Interviewer: What surface does the binder cover on this target, a haloacid dehalogenase superfamily protein (subfamily IA, variant 3) from Neolewinella agarilytica?

The target sequence is: MRKLPPILLDLGGVTFQSTGVSNEVINWTEVSKLNYKYAREMSVGDVGLTAFLADYNAATNQQLADEEFLDAIWDTLKMNTELVDYLRTRYEIIIVSDNYRENIEYVAKRFEFDAWASQQFYSYDYGLLKEDPPFFERLINELPYPPEELYLIDDSPNKLASAAKVGIGGILFTTNEEVFRTLEGEG

The starting design, a 66-residue minibinder, is: MKKKYTREELEKMLDPVLQPIAARGFSLMPDFDDEEDYIDFLLRELDKKYPGNEDLIELFFEIFRN

Modelled complex:
Amino acid sequence: MRKLPPILLDLGGVTFQSTGVSNEVINWTEVSKLNYKYAREMSVGDVGLTAFLADYNAATNQQLADEEFLDAIWDTLKMNTELVDYLRTRYEIIIVSDNYRENIEYVAKRFEFDAWASQQFYSYDYGLLKEDPPFFERLINELPYPPEELYLIDDSPNKLASAAKVGIGGILFTTNEEVFRTLEGEG
Amino acid sequence: MKKKYTREELEKMLDPVLQPIAARGFSLMPDFDDEEDYIDFLLRELDKKYPGNEDLIELFFEIFRN
């Protein structure tokens, strides 16, 4: 059986980036305030998007449904297709992301995660963030690879430091070119 | 000599700074130790795009630290 080596891949800031184009549907000030308020509780699965949007709609005098809100957010983001296309023919891609459930359900469908990722691991399923020490301890027990075969591509030094504590190698994402150079030097 | 902006104009000037951060959302927020660090980060990004705009900085504080 032919087997590609595994690679752990972050979503926000790595696989998905801002287009630089906004819209007038979203009040970005209110999203910014509520993102901080809800960050941990939604990322660990304790609170859902419905609570966030109840506060958002009350504060902005809007009536966005979940799908309308997510459509408007994701219309301002783009997939880093160059990175994913480079990785998918060279590695078994394993998604590892701090995120909230409704966002992942939306984006995994819209960008067809099952077509290019073999496995997906999310903070809301574990009830832990990637920076919490038990997160990567649990992850390595659920994967069929020793930690020294694993590398995490992430744009957060804190999350890379957390992964390193269990023996997972770190690749700090800055640009696609830097990631490619690092991976090719390792080969 | 100072240019006067309406509140609506100042609010619209925030969007290009806030949108790329807010849309990335929850994957970014755990990187901040507390709310002060997050607010300081936003202020630095605001100053990069609109250097020295005192009216905009005053509105930012009114909105985020009310």

Designer: It covers a helical stretch from the target's Trp28 to Met42, plus neighboring strands and loops carrying Ser18, Leu77, Tyr100 and Asp155. All structures and outcomes here are computed, not measured.

Interviewer: The first candidate is Ala23Asn. The binder's alanine rests against the target's Trp28 and Leu77. What happens?

Designer: It ranks lower than the start. Asparagine keeps those contacts and hydrogen-bonds to the target's Thr76, but the binder's Ala22 and Phe26 lose some packing, which may outweigh the new bond.

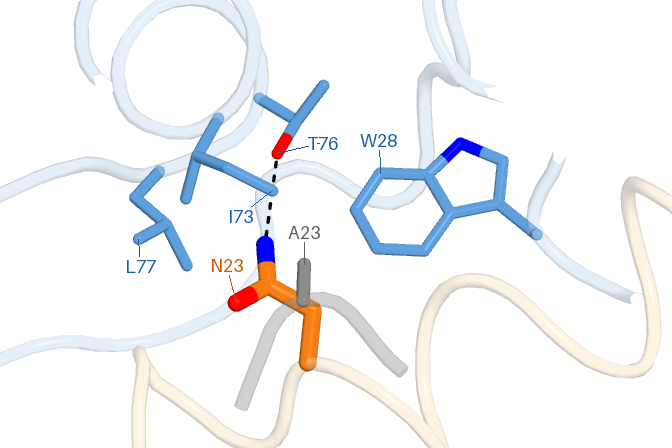
Ala23Asn beside the target's Trp28, Thr76 and Leu77, with the old side chain gray, the new one orange and target residues blue. Dashes in these pictures mark polar contacts in a single prediction; only those that persist from model to model count as bonds in the text.

Interviewer: What about Leu14Glu with Pro20Leu? The original residues only graze the target's Thr29 and Ser18, respectively.

Designer: Predicted affinity falls sharply, and the binder cannot be placed reliably. These positions may shape its first helix, but neither change can be blamed alone.

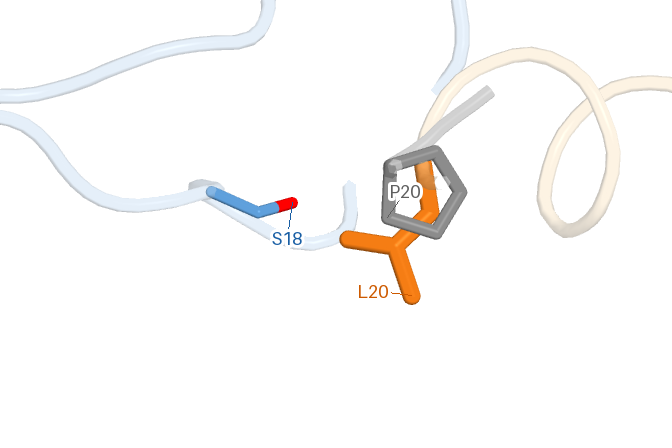
Pro20Leu near the target's Ser18.

Interviewer: And Pro30Leu, in the binder's second helix, where proline touches the target's Leu129?

Designer: It ranks higher and becomes the current lead. Leucine retains Leu129 and also reaches the target's Ala39, Arg40 and Asp98, probably filling space that proline leaves empty. The binder's Asp31 also no longer sits near the target's similarly charged Glu131.

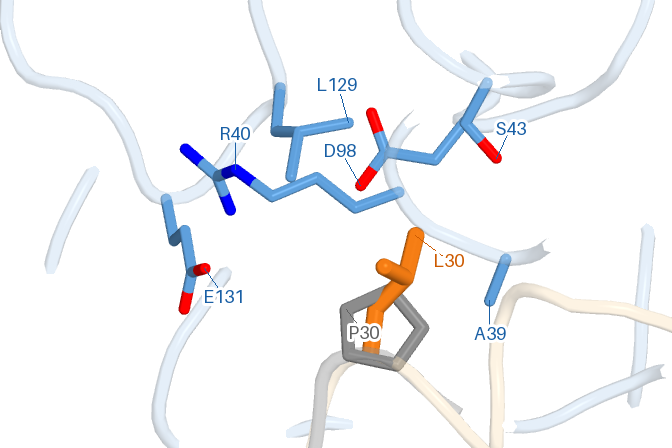
Pro30Leu among the target's Ala39, Arg40, Asp98 and Leu129.

Interviewer: On that lead, take Arg24Lys with Gly25His. The arginine touches the target's Gly13 and forms a salt bridge with its Asp155, while the loop glycine brushes its Asn35.

Designer: The pair ranks far worse. Lysine keeps the salt bridge but loses Gly13, and histidine adds little contact. Arginine's broader tip or glycine's backbone freedom could be what is missing.

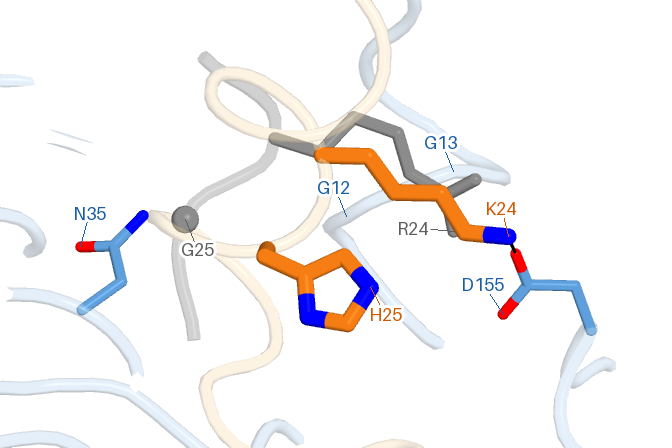
Arg24Lys and Gly25His with the target's Gly13, Asn35 and Asp155.

Interviewer: How does Gln19Ala fare? This binder glutamine hydrogen-bonds to the target's Ser18 and Thr76 and lies against its Ser22 and Trp28.

Designer: The change is predicted to be neutral, so the lead stays. Alanine keeps the packing without the hydrogen bonds, suggesting that they add little over bonding to water.

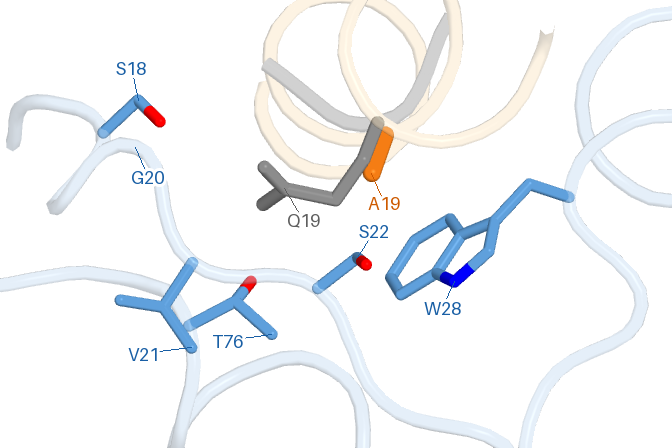
Gln19Ala near the target's Ser18, Ser22, Trp28 and Thr76.

Interviewer: Consider Glu35Ala in the binder's third helix. The glutamate leans on the target's Tyr36 and hydrogen-bonds to it through its own backbone.

Designer: Predicted affinity is much lower. Alanine still touches Tyr36, but the bond disappears. Perhaps the longer side chain helps hold the backbone in position.

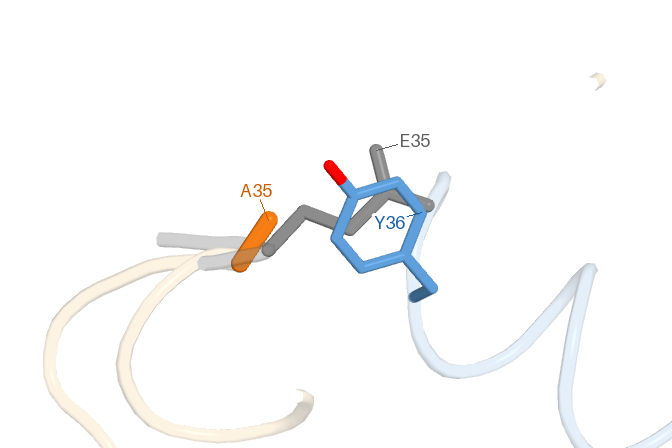
Glu35Ala beside the target's Tyr36, with the old binder laid onto the new pose.

Interviewer: What of Gly25Ile with Asp34Val? These binder loop residues make only glancing contact with the target's Asn35 and Tyr36, respectively.

Designer: Together they are predicted to be strongly deleterious. Isoleucine meets Asn35, valine finds no stable partner, and the binder shifts, drawing its Phe26 off the target's Tyr38 and Ala39. Branched side chains may strain these loops, though either change could be responsible.

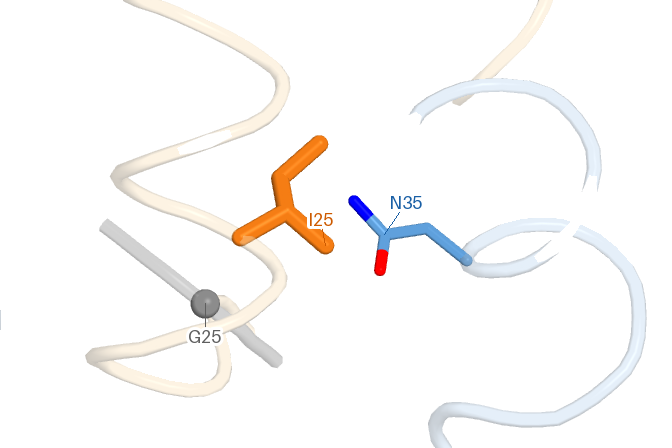
Gly25Ile beside the target's Asn35.

Interviewer: Then there is Gln19Ser with Phe26Tyr. We know the glutamine's partners; the binder's phenylalanine nestles among the target's Asn35, Tyr38, Ala39, Met42, Phe52 and Tyr100.

Designer: This candidate ranks much lower. Serine bonds to the target's Ser22 and touches its Trp28, while tyrosine loses Asn35, Tyr38 and Phe52. Since alanine is tolerated at position 19, I suspect the hydroxyl fits this largely nonpolar pocket poorly, but the changes are not separated.

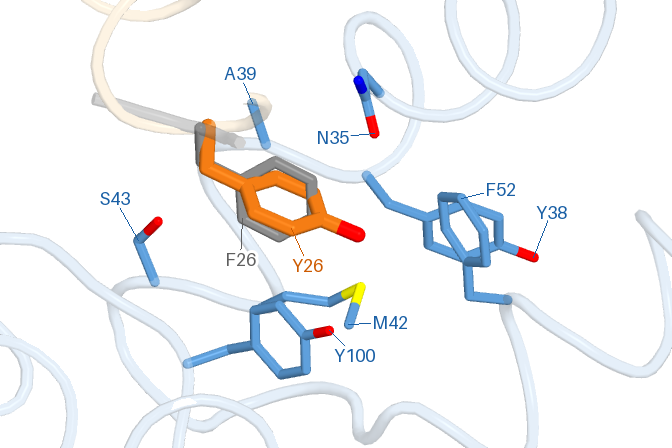
Phe26Tyr among the target's Asn35, Tyr38, Met42, Phe52 and Tyr100.

Interviewer: The binder has its own Tyr38, which contacts the target's Tyr36 and hydrogen-bonds to the backbone of its Ser32. What does Tyr38Arg do?

Designer: Predicted affinity falls steeply. Arginine still touches Tyr36, but the bond is gone, and the binder's Met29 loses the target's Asn35, Tyr36 and Ala39. The rigid ring probably supports neighboring packing as well as placing its hydroxyl.

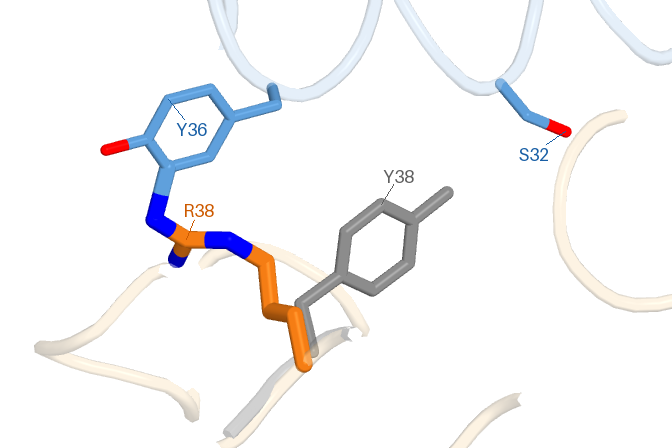
The binder's Tyr38Arg near the target's Ser32 and Tyr36.

Interviewer: And Glu35Ser, replacing the binder glutamate that sits against the target's Tyr36?

Designer: It ranks far below the lead. As with alanine, contact with Tyr36 survives without the backbone bond, and here the binder also shifts. A short polar side chain apparently cannot stand in for glutamate.

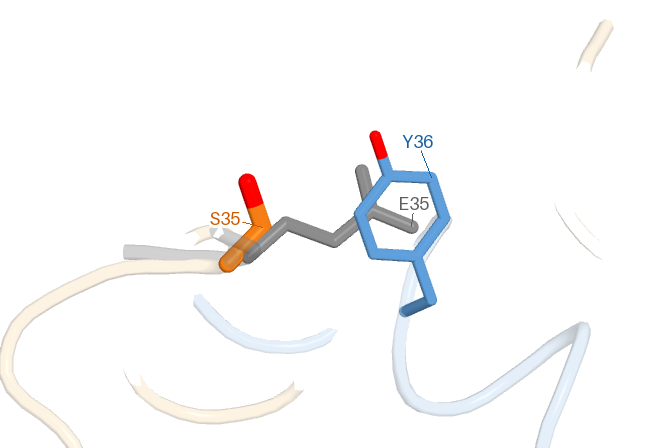
Glu35Ser beside the target's Tyr36, with the old binder laid onto the new pose.

Interviewer: How about Leu18Met with Phe26Met? The binder's leucine touches the target's Trp28 and Thr29, and its phenylalanine occupies the pocket by Met42.

Designer: The ranking is about level, and the lead is unchanged. Each methionine keeps its predecessor's partners, suggesting that a flexible nonpolar chain can serve at both sites.

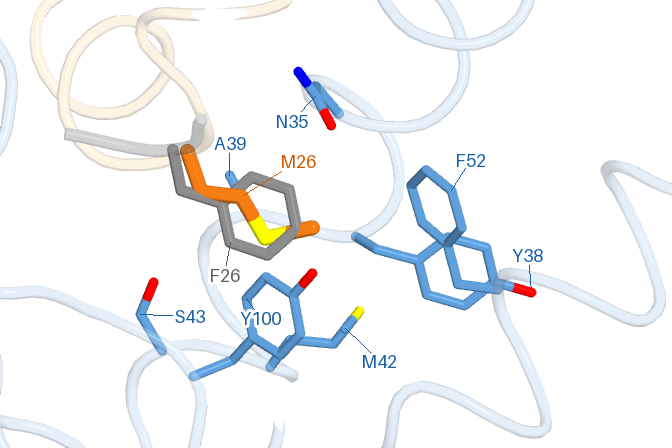
Phe26Met among the target's Tyr38, Met42, Phe52 and Tyr100.

Interviewer: What happens with Ala23Leu, where the binder's alanine meets the target's Trp28 and Leu77?

Designer: It ranks worse. Leucine additionally reaches the target's Ser18, Ile73 and Thr76, but the binder's Gln19 rearranges and its Ala22 loses the target's Val31. The contacts don't clearly explain the result, though crowding is possible.

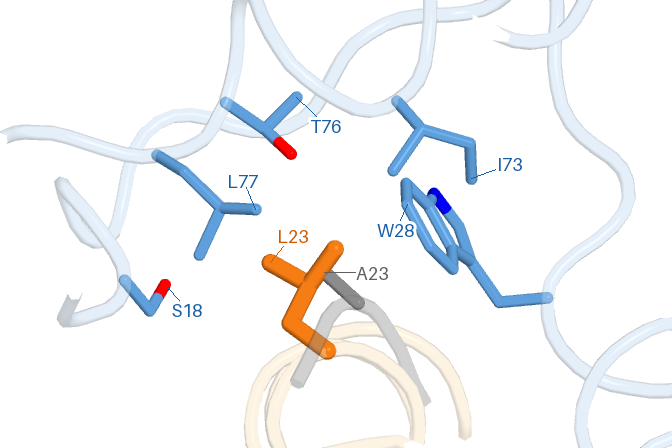
Ala23Leu among the target's Ser18, Trp28, Ile73, Thr76 and Leu77.

Interviewer: And Phe26Lys, replacing the binder's ring in the pocket lined by the target's Tyr38, Met42 and Phe52?

Designer: Predicted affinity is lower. Lysine keeps most partners and hydrogen-bonds to the target's Asn35, but loses its Tyr38. Burying a charge there probably costs more than the bond repays.

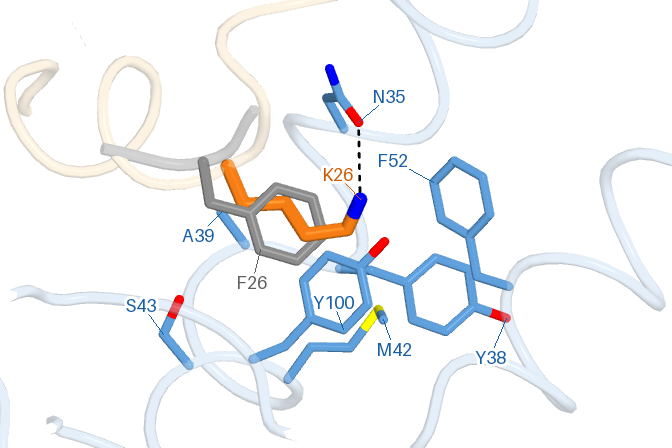
Phe26Lys among the target's Asn35, Tyr38, Met42 and Phe52.

Interviewer: Take Phe26Met with Asp34Ser. The binder's phenylalanine fills that same pocket, and its aspartate just skims the target's Tyr36.

Designer: The pair is predicted to be beneficial and becomes the current lead, retaining Pro30Leu. Methionine keeps the pocket contacts and serine still only skims Tyr36, so contacts don't explain the gain. The level result with Leu18Met and Phe26Met hints that serine contributes, but neither change is isolated.

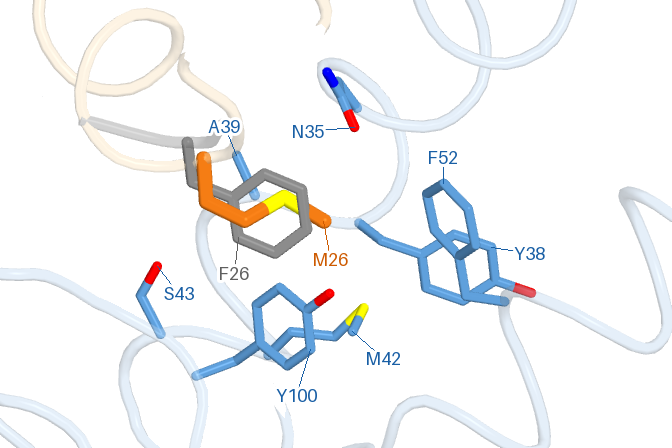
Phe26Met in the pocket of the target's Tyr38, Ala39, Met42, Phe52 and Tyr100.

Interviewer: What does Ala23Asn do on this lead, replacing the binder alanine beside the target's Trp28 and Leu77?

Designer: Predicted affinity rises, and the change is kept. Asparagine now hydrogen-bonds to the target's Ser18 as well as Thr76, touching Leu77 but leaving Trp28. The same change ranks lower on the starting design, so the intervening changes presumably let its amide settle differently.

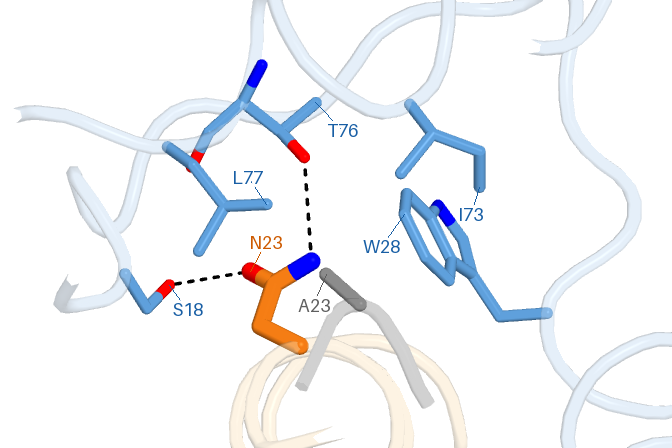
Ala23Asn with the target's Ser18, Trp28, Thr76 and Leu77.

Interviewer: Which design comes out best overall?

Designer: That one, carrying Ala23Asn, Phe26Met, Pro30Leu and Asp34Ser. It ranks far better than the start, with a confidently predicted interface.

Its sequence is: MKKKYTREELEKMLDPVLQPIANRGMSLMLDFDSEEDYIDFLLRELDKKYPGNEDLIELFFEIFRN

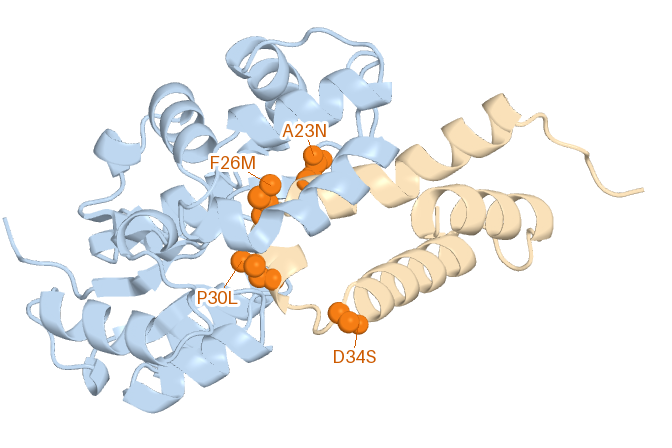
The final complex, with the target pale blue, the binder pale orange and side chains that differ from the start as orange spheres.

Interviewer: So what does this target want from a binder?

Designer: The predictions favor methionine or phenylalanine at binder position 26, in the pocket by the target's Met42 and Phe52, and leucine at 30, toward its Ala39 and Leu129. They favor keeping the binder's Glu35 and Tyr38 against the target's Tyr36 and Ser32. Asparagine at 23 suits the target's Ser18 and Thr76, but is favored only with the other retained changes, including serine at 34. The binder's Leu18 and Phe64 provide packing along the target's helix, while the hydrogen bonds of Gln19 appear dispensable.

The predictions disfavor lysine at binder position 26, leucine at 23, short side chains at 35 and arginine at 38. On the weaker evidence of paired changes, they also argue for avoiding tyrosine at 26, leaving the binder's Leu14, Pro20 and Gly25 alone, and keeping its Arg24 facing the target's Asp155.